# Fitting a nanobody to a DUF3786 protein

How can a binder cover greasy side chains without stranding the charges beside them? That is the problem at this largely helical site on a DUF3786 domain-containing protein from Desulfobacterales, where lysines and arginines lie among hydrophobic residues. Every structure and binding outcome here is computed rather than measured.

Target: MPIQEQVLILHYMMGGTSPVPASPGNWIAYREIPGASFYFGPFVKRAVNPLKKVFGRNVSGLVRAAEMLAGKAIEAGDAGFEFHLLPHAPMRLILWEGDEEFEPEANILFSESIADFFSPEDVAWYAGMLVYRLIALSV

Starting nanobody, the first running best: QVQLQESGGGLVQAGGSLRLSCKASGISVSDAFMTWYRQAPGKERELVALIDFDGSTDTVDSVKGRFTISRDNVQNTVYLEMNNLKPEDTAVYYCNAIPQDTVEPYWGQGTQVTVSS

Modelled complex:
Amino acid sequence: MPIQEQVLILHYMMGGTSPVPASPGNWIAYREIPGASFYFGPFVKRAVNPLKKVFGRNVSGLVRAAEMLAGKAIEAGDAGFEFHLLPHAPMRLILWEGDEEFEPEANILFSESIADFFSPEDVAWYAGMLVYRLIALSV
Amino acid sequence: QVQLQESGGGLVQAGGSLRLSCKASGISVSDAFMTWYRQAPGKERELVALIDFDGSTDTVDSVKGRFTISRDNVQNTVYLEMNNLKPEDTAVYYCNAIPQDTVEPYWGQGTQVTVSS
Repeated sequence: MPIQEQVLILHYMMGGTSPVPASPGNWIAYREIPGASFYFGPFVKRAVNPLKKVFGRNVSGLVRAAEMLAGKAIEAGDAGFEFHLLPHAPMRLILWEGDEEFEPEANILFSESIADFFSPEDVAWYAGMLVYRLIALSV
Repeated sequence: QVQLQESGGGLVQAGGSLRLSCKASGISVSDAFMTWYRQAPGKERELVALIDFDGSTDTVDSVKGRFTISRDNVQNTVYLEMNNLKPEDTAVYYCNAIPQDTVEPYWGQGTQVTVSS
């Protein structure tokens, strides 16, 4: 098991539960994670850019790959999905398909409690792991 | 230009082992998302294993515990070590590379693996 993957699993296991449950349906952007500013560039490179590049003009490919990875469709964008790869760290991917006039857009959202389990650097890798699994399933 | 060359396939008895190699040129394997796929006759191509940029790996459930993906950055080669082979593993195995910068997939020509019972 690679060191980064081992570190990610260990951070998850060491994360706490709050006595007060996280608010349902509160989804935050990467930049809203405490301490995320230094890692925003890497997050965009690792996850957002490949997502737009591969699926930005291939929404049907995202849909097929997301279903193979047990993603749950949500009503957002041209395609949106919620993934529960780890029990307490769900992610949402939202894609707006590009066309000849407009570039594609994408967003990846996290539960507000994700900082209880992961550093901003870990979140960037976690998001990239999801995106590249989707890419692998789409080729 | 990016080129991938698979090797190491062949005929093997059930329970046997093979190691496939994917030698890359025109790209460093550490700068690409590297994947093995397979395609059996009459079936769709399916993901087998992947190795991410940081060296972390994943395999599909059907080969978990039997197949291991690895890479050698000095030889610029990705391997698929296949143990306890079964007739259902019979397929053409393809190496794929997705460079970090272009995110454009490149394919090898494939290598045949045939597992006899």

Numbering is sequential along each chain, not by an antibody scheme. Replacements are always in the binder, and target residues are marked as such.

## Round 1

In CDR2, Ser56 rests on target Pro2; in CDR3, Ile98 and Thr102 graze target Ile135 and Lys53. Do p.Ser56Asn, p.Ile98Val and p.Thr102Val weaken or strengthen the predicted grip?

They weaken it greatly. No reliable pose emerges, so contacts cannot explain why.

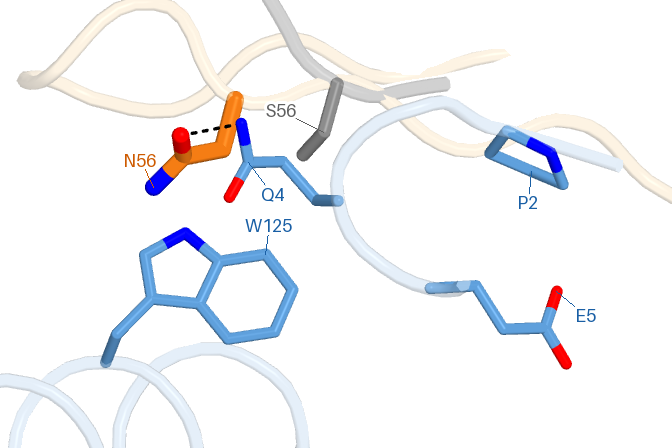
p.Ser56Asn near target Pro2 and Glu5, with the old side chain gray, the new one orange and target residues blue. These views use one predicted model apiece and draw its polar contacts as dashes; the text goes by what most predictions agree on, which may be fewer bonds.

## Round 2

In CDR2, Leu50 packs against target Arg133 and Gly55 brushes target Pro2, while Thr102 grazes target Lys53. Would p.Leu50Ile, p.Gly55Ala and p.Thr102Ser help or hurt the modelled interaction?

Hurt, badly. Ser102 gains a backbone hydrogen bond to target Lys53, but the pose shifts. Target Arg133 hardly meets Ile50 and loses its salt bridge with binder Asp52, perhaps because isoleucine's earlier branching fits poorly.

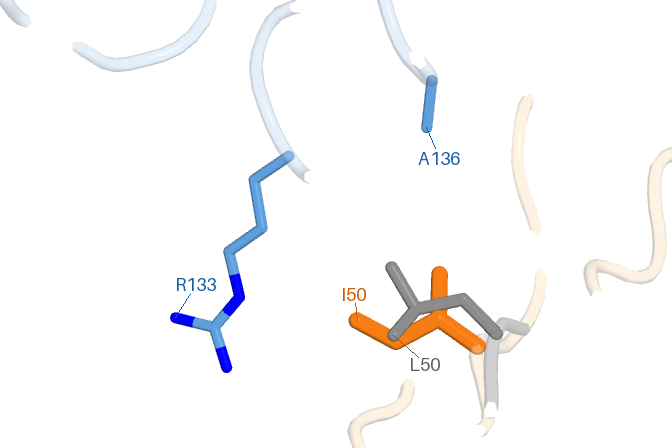
p.Leu50Ile near target Arg133 and Ala136.

## Round 3

Phe53 in CDR2 lies against target Tyr132, Ile98 grazes target Ile135, and Val103 in CDR3 covers target Pro50 and Lys53. Is predicted binding better after p.Phe53Tyr, p.Ile98Val and p.Val103Asp?

No, far worse, with no dependable pose. Putting a charge on a nonpolar contact may be costly.

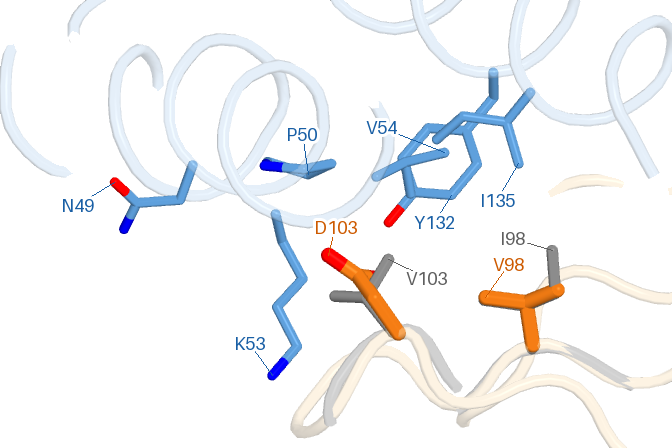
p.Val103Asp and p.Ile98Val, overlaid on the earlier pose, near target Pro50, Lys53 and Ile135.

## Round 4

Phe53 and Asp54 pack against target Tyr132 and Trp125 respectively. True or false: p.Phe53Ser with p.Asp54Glu strengthens predicted binding.

False; it becomes much weaker. The pose is uncertain, though serine plausibly cannot replace the ring's packing.

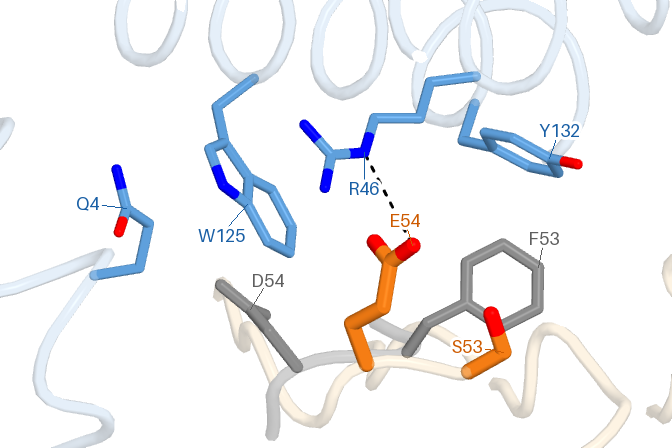
p.Asp54Glu and p.Phe53Ser near target Trp125 and Tyr132.

## Round 5

Phe33 in CDR1 covers target Tyr132 and Ala136, Leu50 meets target Arg133, and Thr57 has no stable partner. Consider p.Phe33Leu, p.Leu50Pro and p.Thr57Arg. Do they raise, lower or preserve modelled binding?

They lower it sharply, leaving no trustworthy pose. Proline may distort the strand leading into CDR2.

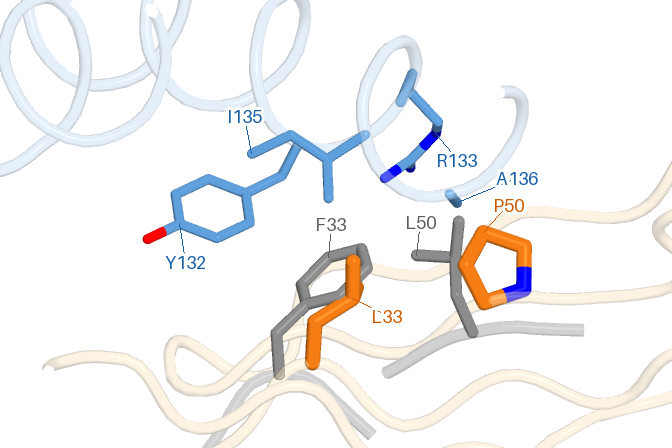
p.Phe33Leu and p.Leu50Pro near target Tyr132, Arg133 and Ala136.

## Round 6

Phe33 covers target Tyr132 and Ala136, Asp54 meets target Trp125, and Asp101 in CDR3 lacks a steady contact. Are p.Phe33Gln, p.Asp54Gly and p.Asp101Glu positive, negative or null for predicted affinity?

Positive, most likely, and they enter the running best. Gln33 packs on target Tyr132 and hydrogen-bonds to its backbone, while Gly54 only skims target Trp125. Glu101 forms a salt bridge with target Lys45 and a backbone hydrogen bond to target Tyr132. Binder Ile98 also settles against target Tyr132 and Ile135. The added polar pairings may explain the gain.

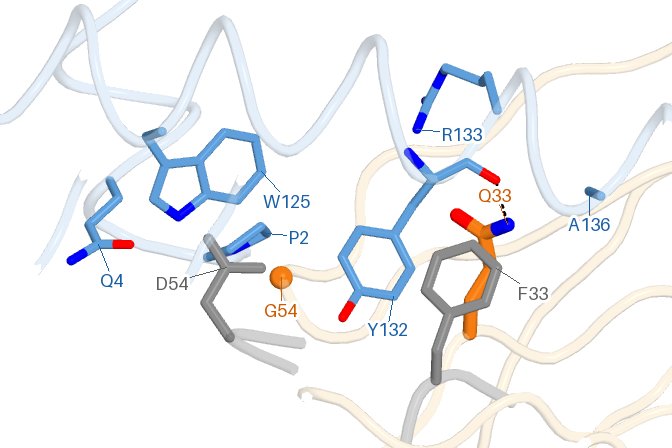
p.Phe33Gln and p.Asp54Gly near target Tyr132 and Trp125.

## Round 7

Pro99 and Gln100 graze target Tyr132, Gln100 also brushes target Arg46, and Thr102 now has a backbone hydrogen bond to target Lys53. Do p.Pro99Val, p.Gln100Arg and p.Thr102Gly weaken or strengthen the computed grip?

They strengthen it and join the running best. Val99 still makes little contact, and Arg100 packs on target Trp125 despite the like charge of target Arg46 nearby. Gly102 makes a backbone hydrogen bond to target Tyr132, and binder Glu101 pairs with target Arg46. Glycine may let the loop reseat.

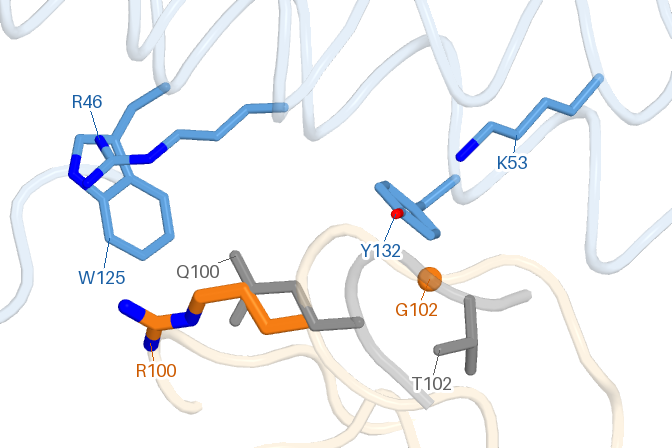
p.Gln100Arg and p.Thr102Gly near target Arg46, Trp125 and Tyr132.

## Round 8

Leu50 packs on target Arg133, Ser56 brushes it, and Asn96 in CDR3 skims target Val139. Would p.Leu50Lys, p.Ser56Val and p.Asn96Leu help or hurt the predicted interaction?

Hurt, severely. No convincing pose forms, possibly because lysine repels target Arg133.

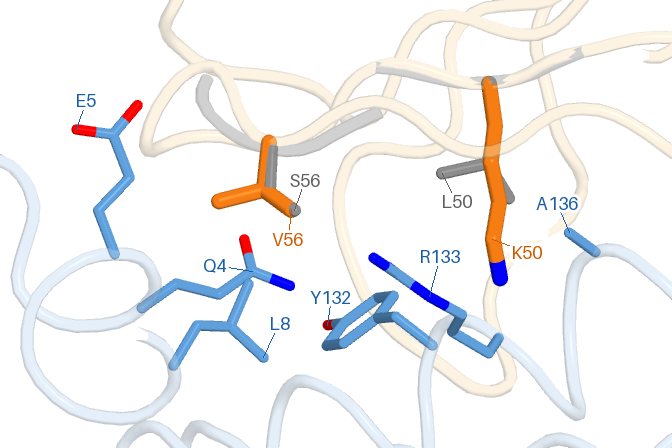
p.Ser56Val and p.Leu50Lys, overlaid on the earlier pose, near target Glu5 and Arg133.

## Round 9

Target Arg133 has packing from Leu50, a salt bridge from Asp52 and a light touch from Ser56. Is modelled binding better after p.Leu50Ile, p.Asp52Tyr and p.Ser56Phe?

No, much worse. Tyr52 hydrogen-bonds to target Arg133 and Phe56 packs on target Glu5 and Met129, but Ile50 merely grazes target Ala136. Binder Arg45 also releases target Val139, suggesting that the new rings disturb the wider fit.

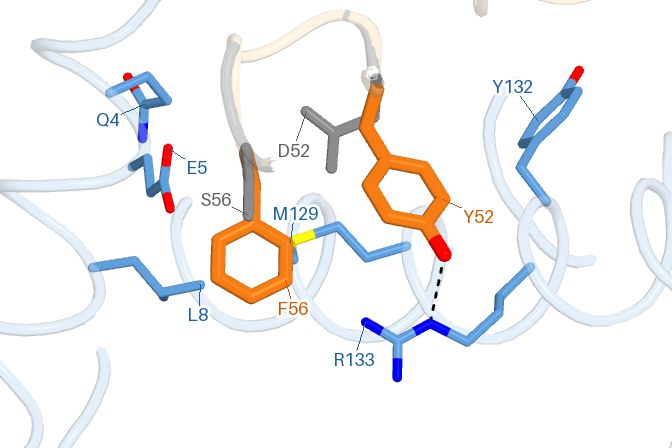
p.Ser56Phe and p.Asp52Tyr near target Glu5, Met129 and Arg133.

## Round 10

Gln33, Glu101 and Gly102 each hydrogen-bond with target Tyr132, and Glu101 pairs with target Arg46. True or false: the reversions p.Gln33Phe, p.Glu101Asp and p.Gly102Thr strengthen predicted binding.

False; it weakens. Phe33 packs more broadly but cannot make glutamine's hydrogen bond. The shorter Asp101 pairs with target Lys45 instead, and Thr102's backbone bond returns to target Lys53. Polar fit may matter more here than extra packing.

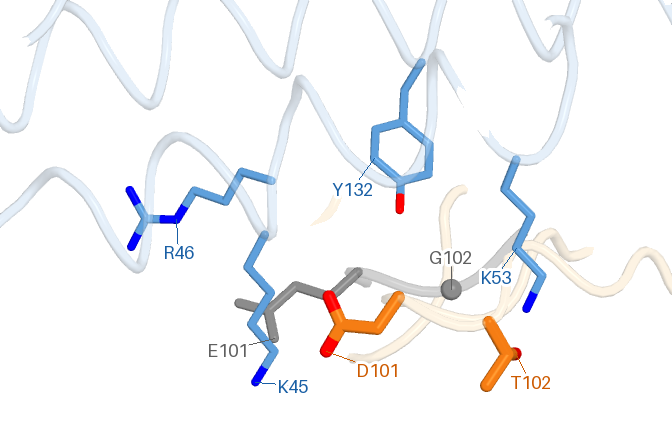
p.Glu101Asp and p.Gly102Thr near target Lys45, Arg46 and Lys53.

## Round 11

Asp58 in CDR2 forms a salt bridge with target Arg133, and Pro105 in CDR3 has no lasting contact. Consider p.Asp58Tyr and p.Pro105Ile. Do they raise, lower or preserve computed binding?

They raise it, giving a new running best. Tyr58 packs on target Leu69 and Arg133, while Ile105 only brushes target Val139. Binder Arg100 and Val103 gain packing on target Tyr132 and Ile135. Both aspartate bridges to target Arg133 disappear, so aromatic cover may suit that arginine better.

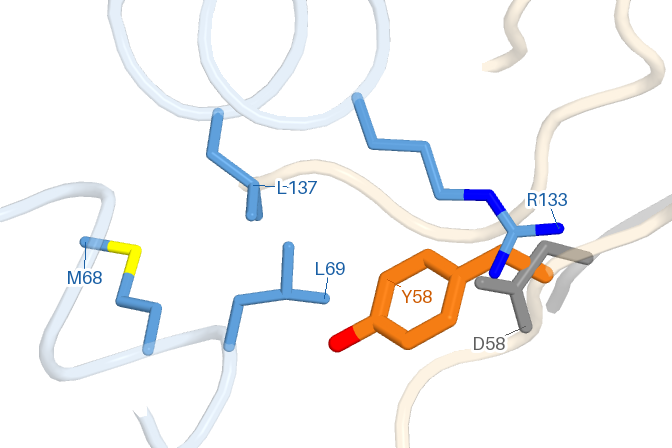
p.Asp58Tyr near target Leu69 and Arg133.

## Round 12

Phe53 packs on target Tyr132, Gly55 skims target Glu5, and Gly102 now has a backbone hydrogen bond to target Lys53. Are p.Phe53Leu, p.Gly55Tyr and p.Gly102Asp positive, negative or null for predicted affinity?

Negative, most likely. Asp102 keeps the bond and Tyr55 reaches target Met1 and Glu5. Leu53, however, trades target Tyr132 for Pro2 and Trp125, which may be a poor exchange.

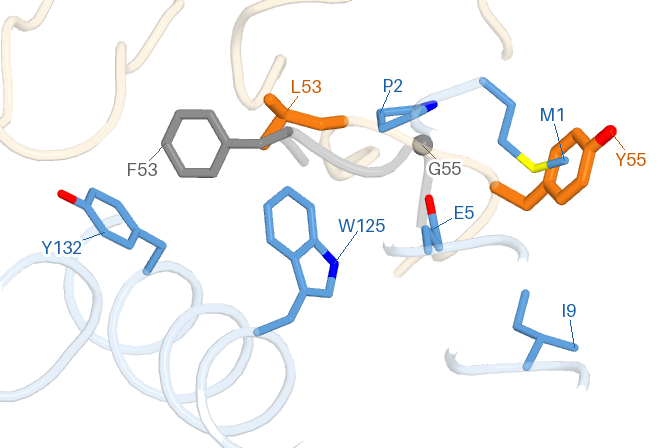
p.Phe53Leu and p.Gly55Tyr near target Met1, Trp125 and Tyr132.

## Round 13

Gln33 and Phe53 hold target Tyr132, while Gly54 skims target Pro2, Gln4 and Glu5. Do p.Gln33Arg, p.Phe53Trp and p.Gly54Arg weaken or strengthen the modelled grip?

They weaken it drastically, and no credible pose remains. Added bulk and positive charge probably clash with this arginine-bearing surface.

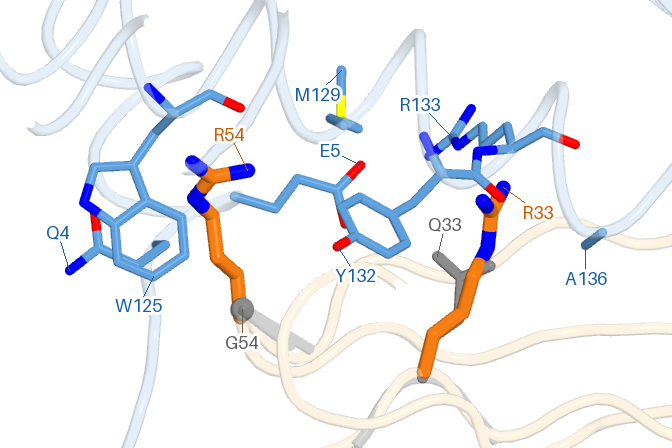
p.Gln33Arg and p.Gly54Arg, overlaid on the earlier pose, near target Glu5, Tyr132 and Arg133.

## Round 14

Asp52 grazes target Met129 and Arg133, and Thr57 grazes target Glu5 and Arg133. Would p.Asp52Glu and p.Thr57Arg help or hurt the predicted interaction?

Hurt, greatly. Glu52 forms a salt bridge with target Arg133, but Arg57 finds no stable partner. Binder Ser56 and Arg45 lose hydrogen bonds to target Arg133 and Val139, perhaps outweighing the bridge.

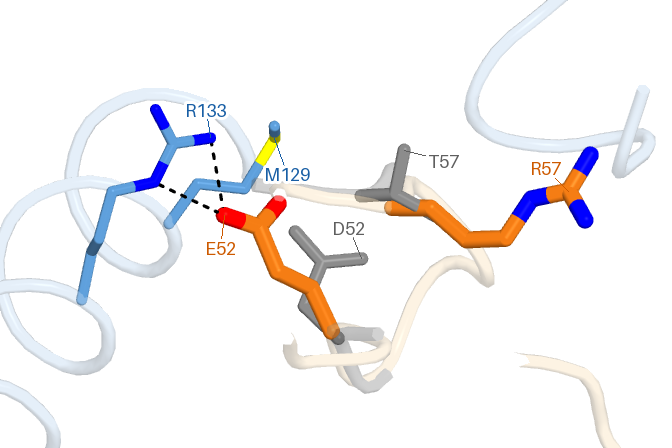
p.Asp52Glu and p.Thr57Arg near target Met129 and Arg133.

## Round 15

Thr57 skims target Glu5 and Arg133, while Val103 nestles among target Pro50, Lys53, Val54 and Ile135. Is computed binding better after p.Thr57Tyr and p.Val103Tyr?

No, far worse. Tyr57 makes little contact, and Tyr103 gains target Tyr132 but abandons target Val54 and Ile135. Its ring seems too large for this hollow.

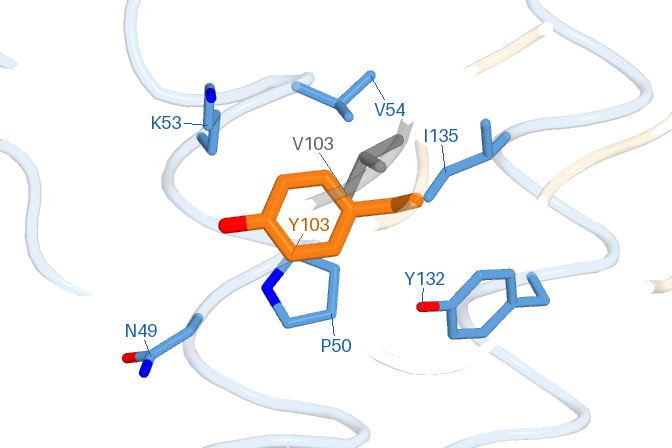
p.Val103Tyr near target Pro50, Val54, Tyr132 and Ile135.

## Round 16

Gln33 hydrogen-bonds to target Tyr132 and Ser56 to target Arg133, while Tyr58 covers target Leu69 and Arg133. True or false: p.Gln33Phe, p.Ser56Asp and p.Tyr58Asp strengthen predicted binding.

False; it falls steeply. Phe33 packs broadly and binder Asp52 regains its salt bridge, but the new aspartates barely reach the target. Losing those hydrogen bonds and the tyrosine ring probably costs more.

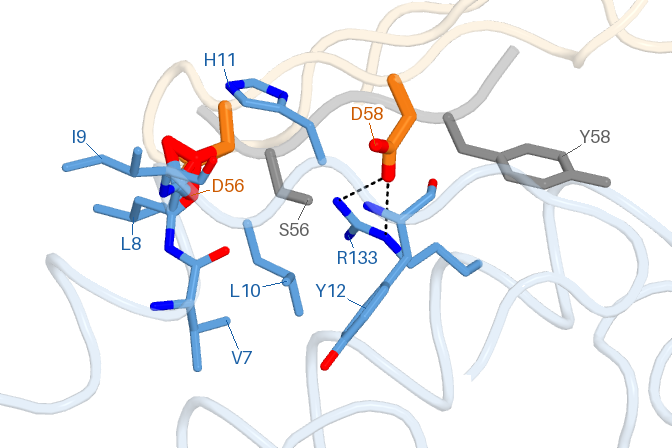
p.Ser56Asp and p.Tyr58Asp near target Val7 and Arg133.

## Round 17

Asp52 grazes target Met129 and Arg133, Tyr58 covers target Leu69 and Arg133, and Gly102 bonds to target Lys53. Consider p.Asp52Ser, p.Tyr58His and p.Gly102Ser. Do they raise, lower or preserve modelled binding?

They lower it. Ser52 hydrogen-bonds to target Glu5 and Ser102 keeps the backbone bond. His58 retains target Arg133 but not Leu69, suggesting that its ring is too small.

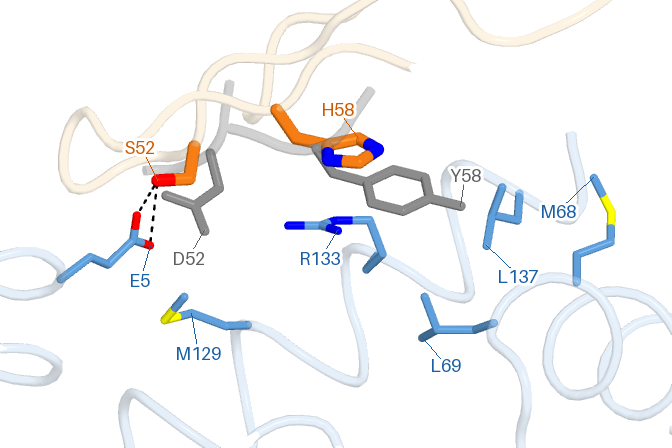
p.Tyr58His and p.Asp52Ser near target Glu5, Leu69 and Arg133.

## Round 18

Phe53 meets target Tyr132, and Val103 sits among target Pro50, Lys53, Val54 and Ile135. Are p.Phe53Leu and p.Val103Asp positive, negative or null for predicted affinity?

Strongly negative, most likely. Leu53 moves to target Trp125. Asp103 forms a salt bridge with target Lys53 but leaves the hydrophobic residues, apparently a losing trade.

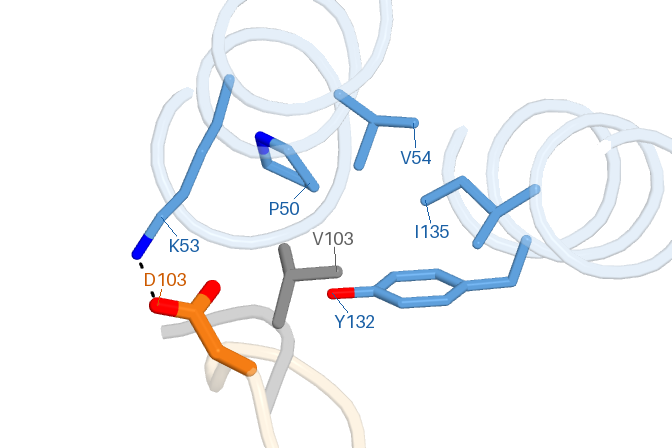
p.Val103Asp near target Pro50, Lys53, Val54 and Ile135.

## What this target wants

The overall best carries the replacements from rounds 6, 7 and 11. It is predicted to bind far better than the start, with a confidently modelled interface.

Final nanobody: QVQLQESGGGLVQAGGSLRLSCKASGISVSDAQMTWYRQAPGKERELVALIDFGGSTYTVDSVKGRFTISRDNVQNTVYLEMNNLKPEDTAVYYCNAIVREGVEIYWGQGTQVTVSS

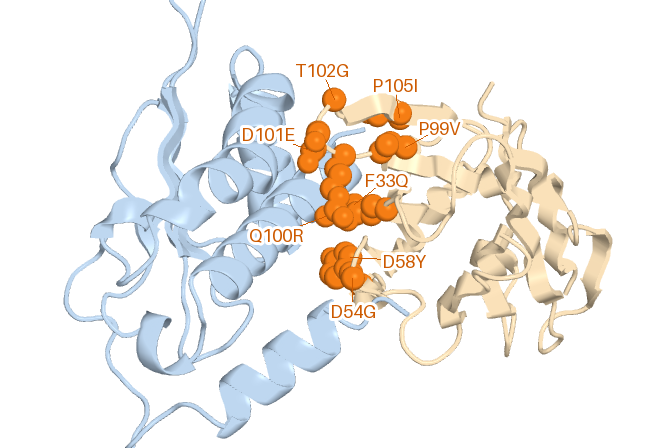
The final complex, with the target pale blue, the binder pale orange and side chains that differ from the start as orange spheres.

No replacement is tested alone, so individual preferences are inferences. Around target Tyr132, the predictions favor a hydrogen-bonding Gln33 and an aromatic Phe53, with packing from Ile98 and Arg100. At target Arg133, they favor Leu50, a small polar Ser56, and Tyr58, whose ring also reaches target Leu69.

In CDR3, they favor Glu101 beside target Lys45, a flexible Gly102, and a compact, nonpolar Val103 among target Pro50, Val54 and Ile135. The unchanged framework residues Tyr37, Arg45, Leu47 and Trp107 hold target Ala136, Leu137 and Val139.

The predictions disfavor replacing Leu50 or Phe53, adding bulk at 57, putting charge or a large ring at 103, and gaining salt bridges at the expense of packing and hydrogen bonds.